The target was a DUF1569 domain-containing protein from Flavobacteriaceae, possibly represented by a single domain. Its site combined an exposed strand edge, a hydrophobic helical face and a neighbouring loop. All structures and binding outcomes described here came from computation, and none was measured.

Target sequence: MPYPSIFEVATLAENKKRLDQLTPKTSPLWGKMSSAQMLAHLNKTYDTSRGKIRIEMDPFMHFFIKTFLKKTIVGNKPYPKNAKTNPYYLVTEIKDFEEEKSKLLQNMQWAFEKGSDYFEGRLTRSFGHLTAKEWSNLFQKHLDHHFQQFGV

Starting nanobody sequence: QVQLQQSGGGLVQAGGSLRLSCAASGRTSFFDLMGWFRQAPGKEREFVGGISGNDDSTTYADSVRGRFTISRDDAKATVYLQMNSLKPEDTAVYYCATDGVRPTDTKVRLDLIWGQGTQVTVSS

Backbone model:
């Protein structure tokens, strides 16, 4: 089942609606993150894409990730339900819910305003060049997975 | 803190078979990825094949496709490399590897964790 494009206004509106259902006290259906930690975790994906978090890896690890993880991350299938938290986005410290929510709203708006032409062919450190569809799947699948984790 | 212990290997004539084992202990990797690499004398280490624990998909280098098979035994936390139709050019030290991650606030270091290596020698 294909994911909706993050570059469409309806997708942005639905994601904002889901985000507005979260509170600082919303508990996950699985895992141990607080809602604020989950939002911070999502924001790290945007930070990486915007160059704010540097990923370092040896060439063998890079090959491993491209060979085995790329399709899972940017493909049309959802993450496995029991998938572990992606370790390079791990958040363990206490986070401010309202601050992280505001950042996520800004990040979602940023990606939408940049549009598909901006993303088409852009290089990632982890997966090489991605199409606009693959970029949309990267962001949308991650949002959807963690929104489901928290029942929204 | 994942530790990988390799076993198997040895000397075999061309056309023969060997099975290598890689047993994991300690904490599991975050990606549940396990792979085999090899390094012949004077050459760079190269990918042989790998398996993803997320969907059990496998991938093999072209030079071994159809001859080598990777399998898992989850009860023993062990991954196997079955090597059939061995050729002298398969002679190498074989390494298993899994993912490791060391995140910080502003950067993430991703490196493989390696087993100790197992010599495979294929005679003519």
């Amino acid at each position: 089942m294909p994911y909706p494009s993050i570059f469409e206004v309806a997708t942005l509106a639905e994601n904002k609606k889901r985000l507005d259902q979260l509170t600082p006290k919303t508990s996950p259906l699985w895992g141990k993150m607080s809602s604020a930690q989950m939002l911070a975790h999502l924001n790290k994906t945007y930070d990486t894409s915007r160059g704010k978090i540097r990923i370092e890896m040896d060439p063998f690890m890079h090959f491993f990730i491209k060979t085995f993880l790329k399709k899972t991350i940017v493909g049309n299938k959802p993450y496995p339900k029991n998938a572990k938290t992606n370790p390079y986005y791990l958040v363990t410290e206490i986070k401010d819910f309202e601050e992280e929510k505001s950042k996520l709203l800004q990040n979602m708006q940023w990606a939408f305003e940049k549009g598909s032409d901006y993303f088409e062919g852009r290089l990632t450190r982890s997966f090489g060049h991605l199409t606009a569809k693959e970029w949309s799947n990267l962001f949308q699948k991650h949002l959807d997975h963690h929104f489901q984790q928290f029942g929204v | 803190q994942v530790q990988l212990q390799q076993s198997g290997g040895g000397l075999v004539q061309a056309g023969g078979s060997l099975r290598l084992s890689c047993a994991a202990s300690g904490r599991t990797s975050f990606f549940d990825l396990m792979g085999w690499f090899r390094q012949a004398p004077g050459k760079e280490r190269e990918f042989v094949g790998g398996i993803s624990g997320n969907d059990d998909s496998t991938t093999y280098a072209d030079s071994v496709r159809g001859r080598f098979t990777i399998s898992r035994d989850d009860a023993k936390a062990t991954v196997y490399l079955q090597m059939n139709s061995l050729k002298p050019e398969d002679t190498a030290v074989y390494y298993c590897a899994t993912d490791g991650v060391r995140p910080t606030d502003t950067k993430v270091r991703l490196d493989l964790i390696w087993g100790q290596g197992t010599q495979v020698t294929v005679s003519s």

Residues were numbered sequentially along each chain, not by an antibody scheme. Initially, the binder's CDR3 paired its backbone with target R54, E56 and D58, its framework aromatics covered target F60, F63, F64 and F68, and its CDR1 reached target K84 and P87.

Candidate 1 carried V108I/L110M, and the modelled interaction got stronger. Both CDR3 residues kept their backbone hydrogen bonds, while I108 added packing against target I53 and I55, and M110 also reached I55. The longer side chains probably covered the strand's hydrophobic surface more fully. This became the working design.

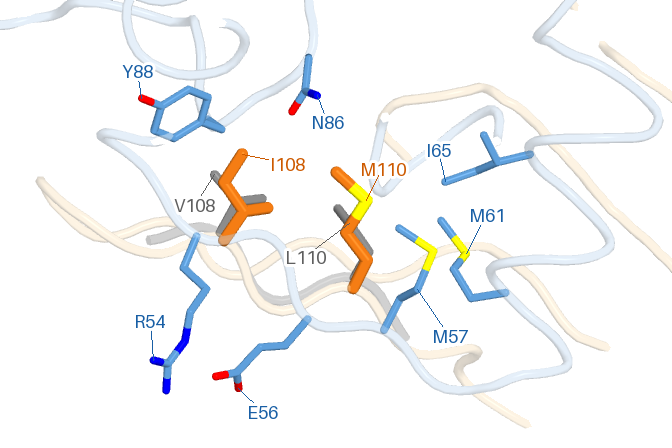
V108I/L110M is shown with target R54, E56, M57, M61 and Y88, with old side chains gray, new ones orange and target residues blue. The close-ups each come from a single predicted structure, whose polar contacts are dashed; only those that persist from model to model count as bonds in the text.

With L33I/S52N in candidate 2, predicted binding was essentially unchanged. In CDR2, N52 gained a hydrogen bond to the backbone of target F68. In CDR1, however, I33 lost target L69, and D32 lost a salt bridge to target K84. These changes may have cancelled, and neither swap was kept.

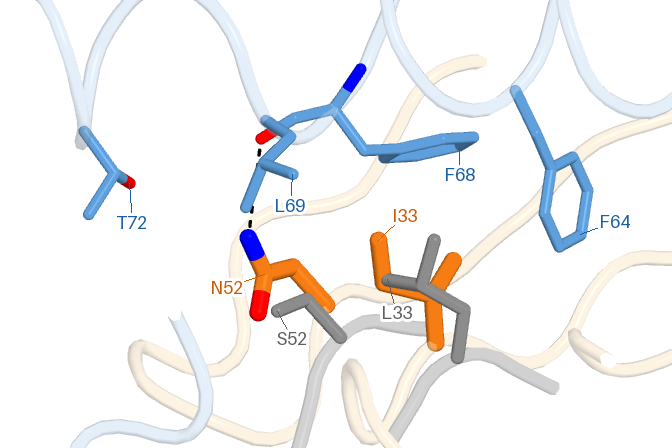
L33I/S52N is shown with target F64, F68, L69 and T72.

Candidate 3, S52G/P103R, was level with the working design and was set aside. CDR3 position 103 traded packing on target P87 and Y88 for a hydrogen bond to the backbone of target L90, with possible repulsion from target K44. Binder position 52 only grazed target F68 either way.

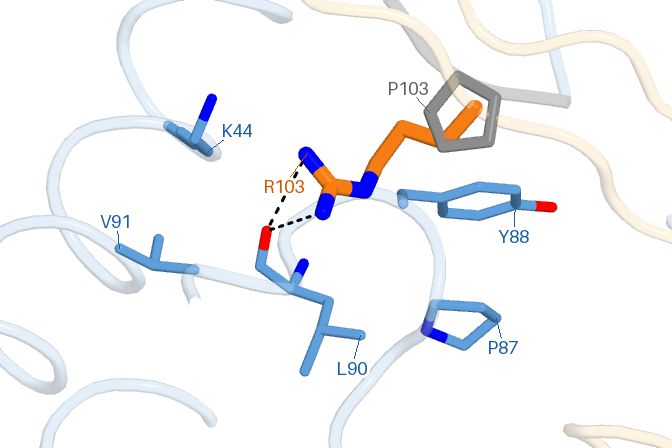
P103R is shown with target K44, P87, Y88 and L90.

Candidate 4, F31I/D32L, was expected to enhance affinity. In CDR1, position 31 gave up packing on target M61, I65 and L69, while position 32 lost its salt bridge but lay along target K84, T85 and N86. Binder F30 gained target L90, and binder N54 met target A83 and hydrogen-bonded to the K84 backbone. A closer fit to this loop apparently outweighed the losses, and both swaps were carried forward.

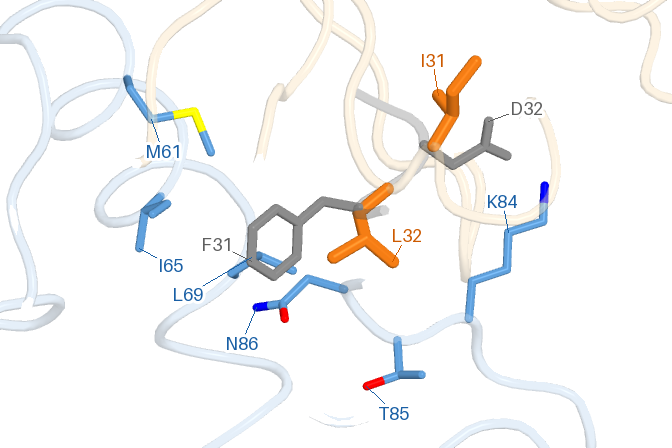
F31I/D32L is shown with target M61, I65, L69, K84, T85 and N86.

Candidate 5 introduced L33I/D55T, and predicted binding was stronger. This time I33 retained target F64, F68 and L69, while T55 in CDR2 only skirted target T72 and P80, and binder L32 lost target N86. The contacts did not explain the gain. Both swaps entered the working design.

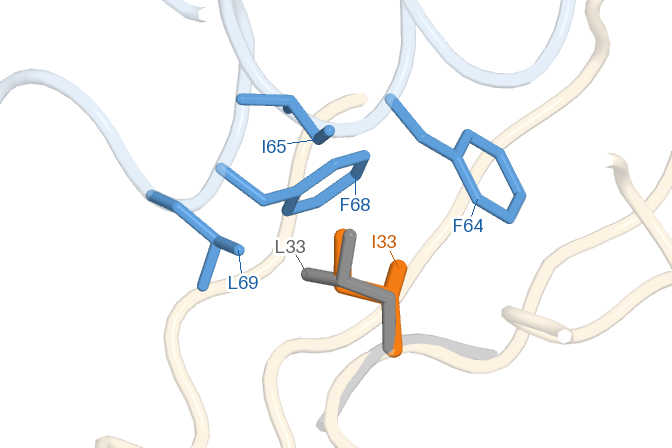
L33I is shown with target F64, I65, F68 and L69.

Candidate 6, F30S/D111Y, was inferior by the score and was dropped. The small serine in CDR1 kept target P87 but no longer reached L90. In CDR3, Y111 removed a like-charge pairing with target D58, but also the packing and the hydrogen bond to that residue's backbone. Either swap could have been responsible.

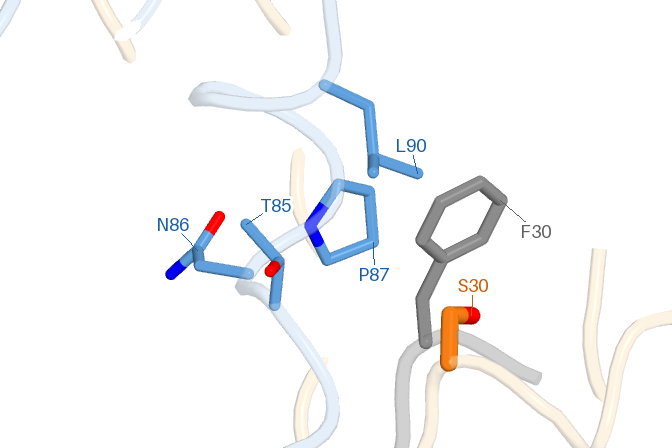
F30S is shown with target P87 and L90.

In candidate 7, S52N/R109K left expected affinity about the same, so the working design stood. Binder N52 again bonded to the backbone of target F68, whereas K109 in CDR3 lost arginine's salt bridge to target E56 and its packing on M57. A new salt bridge between binder D74 and target K84 may have helped compensate.

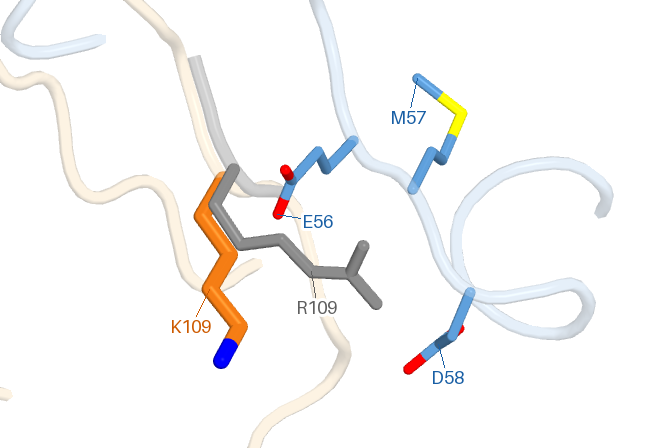
R109K is shown with target E56, M57 and D58.

With I33F/T106S in candidate 8, the modelled interaction got weaker. Binder F33 kept target F64 but shifted from F68 and L69 to M61 and I65, suggesting that the ring suited this helical patch less well than isoleucine. Although S106 in CDR3 gained a backbone hydrogen bond with target R54, the pair was discarded.

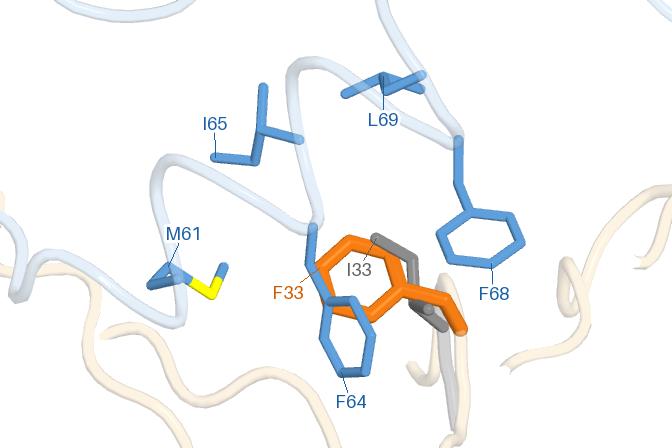
I33F is shown with target M61, F64, I65, F68 and L69.

Candidate 9, I51P/T104S, was expected to reduce affinity sharply and was rejected. Neither position had much target contact before or after, yet binder L32 lost its packing on target K84 and T85, and binder N54 lost target A83. Proline restricts the backbone and lacks an amide hydrogen, so it may have distorted CDR2 and the adjacent CDR1.

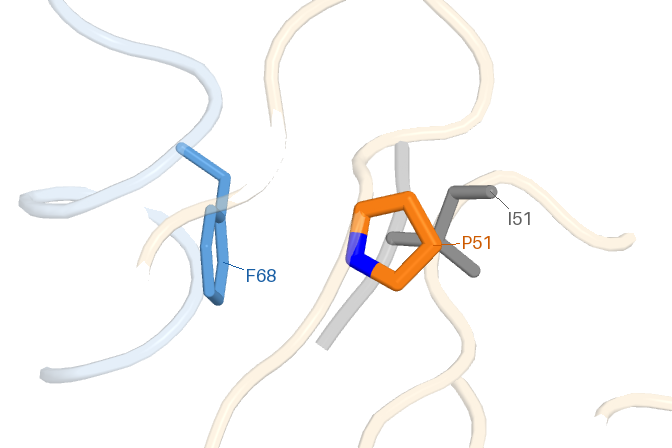
I51P is shown with target F68.

Candidate 10, S29Q/G53L, was superior by the score and became the working design. CDR1 position 29 still only brushed target K84, and CDR2 position 53 still made no consistent contact. Elsewhere, binder A97 gained packing on target F64, and binder R109 lost target M57. The contacts gave no clear cause for the improvement.

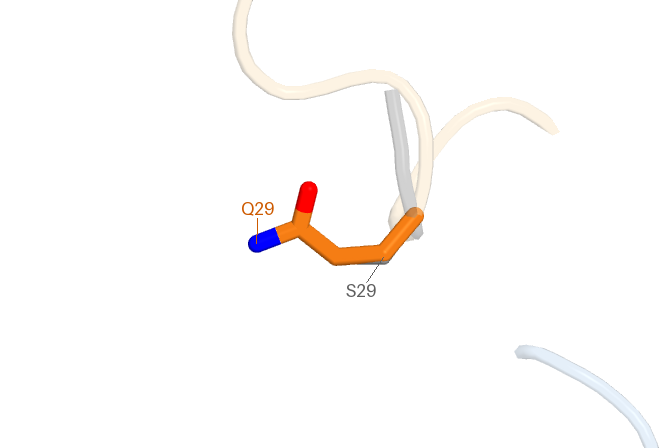
S29Q is shown, with no target residue near enough to draw.

Candidate 11 combined F30N/T98R, and predicted binding was weaker. The polar N30 lost target L90, while R98 in CDR3 remained marginal to target F64. Binder V101 and P103 also lost target N86 and Y88, respectively. Poorer coverage of this region was a plausible cause, despite new contacts from binder I31 and L32, and the swaps were dropped.

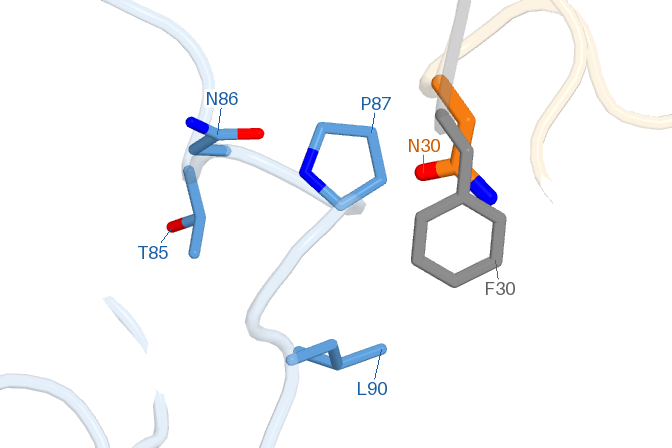
F30N is shown with target T85, N86, P87 and L90.

Candidate 12, F30I/D111Y, was expected to reduce affinity and was not retained. Although hydrophobic, binder I30 also failed to reach target L90, suggesting that size and shape mattered there. Binder Y111 again gave up the hydrogen bond to target D58, and binder L112 lost its own bond to that residue.

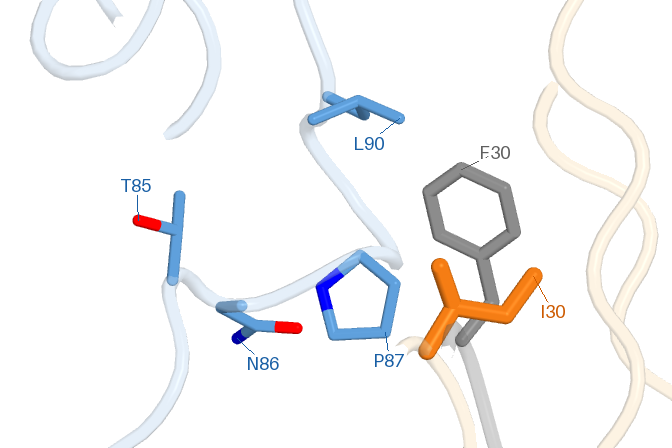
F30I is shown with target P87 and L90.

With I108Y/M110I in candidate 13, the modelled interaction got much weaker, and the pair was rejected. Binder Y108 lost target I55, while I110 kept its packing partners but lost the backbone hydrogen bond with target D58. Binder A97 and P103 also lost target F64 and Y88. The bulky ring, the β-branched isoleucine or both may have unseated CDR3.

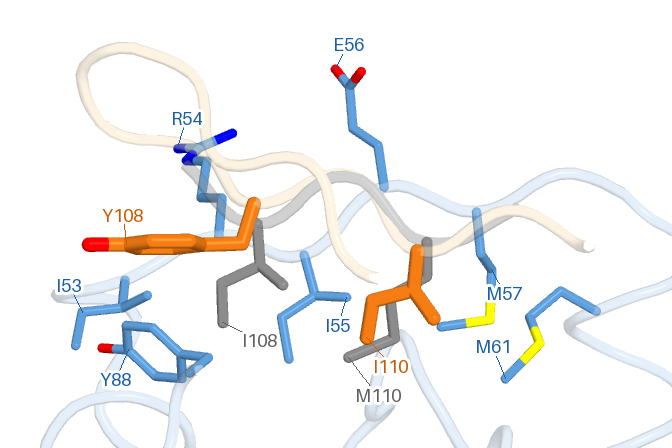
I108Y/M110I is shown with target I53, I55, M57, M61 and Y88.

Candidate 14, F30W/K107H, proved inferior by the score and was set aside. Binder W30 retained target P87 and L90, but binder L32 and V101 lost target T85 and N86, perhaps in accommodating the larger ring. In CDR3, H107 packed against target R54 and E56 without lysine's salt bridge to E56, another possible cost.

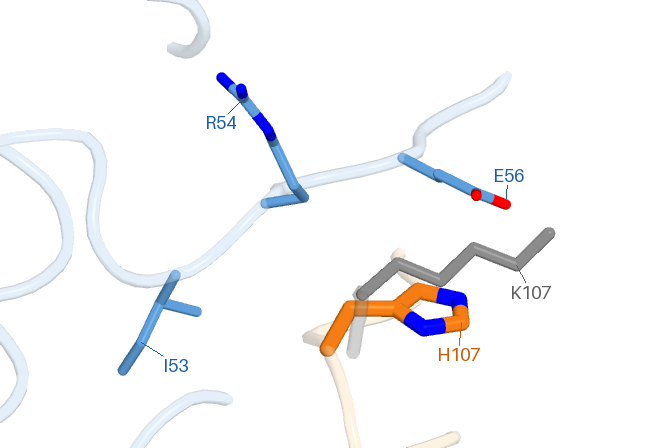
K107H is shown with target I53, R54 and E56.

In candidate 15, R27K/S57D made no appreciable difference to predicted binding and was not adopted. CDR1 position 27 lost a glancing contact with target P87, and CDR2 position 57 stayed at the fringe of target F68, consistent with both being peripheral.

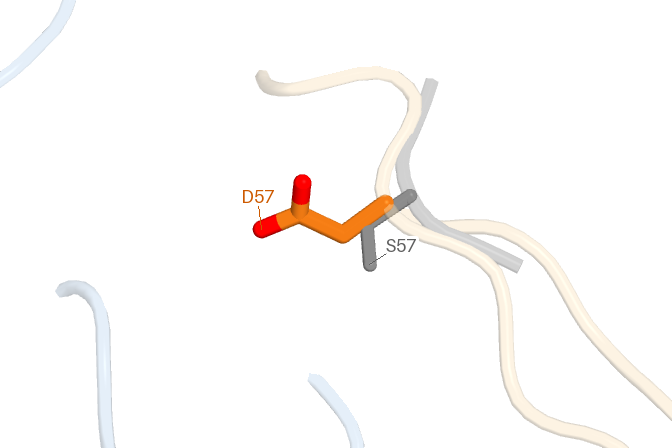
S57D is shown, with no target residue near enough to draw.

Candidate 16, D105N/R109Y, was comparable by the score, leaving the working design in place. CDR3 position 105 remained marginal to target I53. Binder Y109 kept packing against target E56 without the salt bridge, suggesting that this charge pair was dispensable.

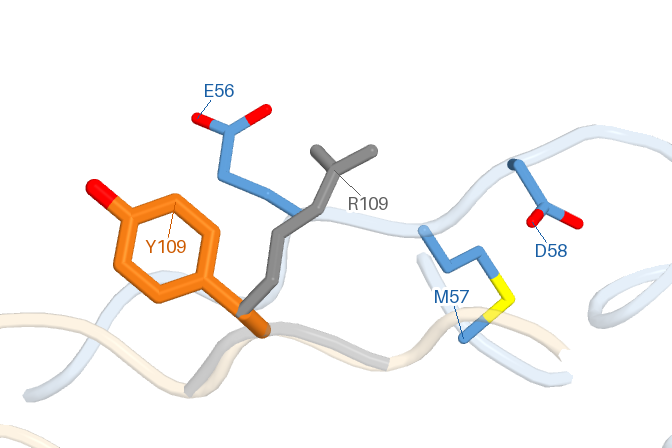
R109Y is shown with target E56, M57 and D58.

Candidate 17 carried R27W/A97W, and predicted binding was far weaker. Binder W27 made no lasting contact. W97, at the base of CDR3, still met target F64, but binder F47 lost target F68 and binder D111 lost its hydrogen bond and packing with target D58. Tryptophan probably crowded a space suited to alanine, and the pair was discarded.

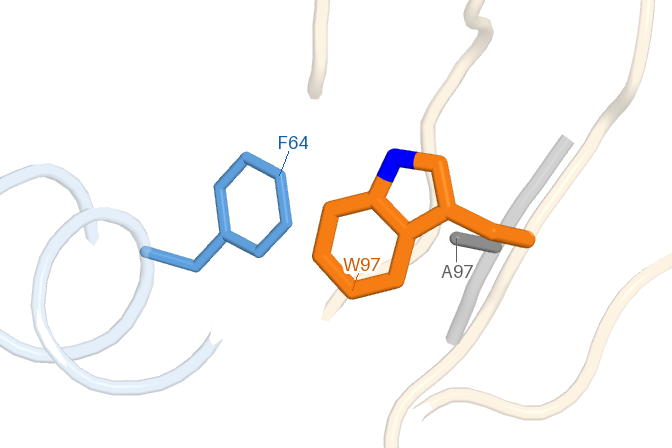
A97W is shown with target F64.

Candidate 18, A97L/R109L, was expected to reduce affinity and was dropped. Binder L97 kept target F64, but binder D111 again lost its hold on target D58. Binder L109 packed on target E56 without a salt bridge. Because losing that bridge had been tolerated earlier, bulk at position 97 was the likelier cause.

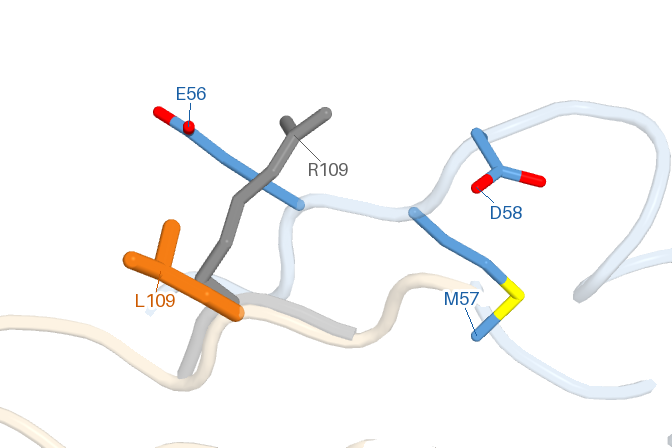
R109L is shown with target E56, M57 and D58.

The best design was candidate 10, which had accumulated S29Q/F31I/D32L/L33I/G53L/D55T/V108I/L110M. Its predicted binding was far stronger than that of the starting nanobody, and its interface was modelled with confidence.

Final sequence: QVQLQQSGGGLVQAGGSLRLSCAASGRTQFILIMGWFRQAPGKEREFVGGISLNTDSTTYADSVRGRFTISRDDAKATVYLQMNSLKPEDTAVYYCATDGVRPTDTKIRMDLIWGQGTQVTVSS

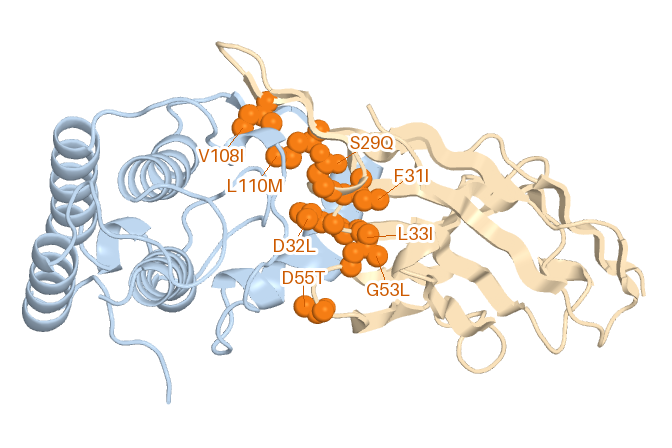
The final complex is shown with the target pale blue, the binder pale orange and side chains that differ from the start as orange spheres.

Overall, the predictions favored a binder whose CDR3 backbone paired with target R54, E56 and D58, with I108 and M110 covering the adjacent hydrophobic side chains and D111 bonding to the D58 backbone despite their like charges. On the helical face, they favored aliphatic I33 and a small residue at 97, alongside binder F37, F47, L112 and W114, which were never varied. From target A83 to L90, the preferred arrangement used binder F30 and L32 for packing and N54 for a hydrogen bond.

Because swaps came in pairs, these individual preferences remained inferences. Binder positions 52 and 109 appeared tolerant. The predictions argued against replacing F30, against proline at 51, against bulk at 97, against aromatic rings at 33, 108 or 111, and possibly against histidine at 107 and isoleucine at 110.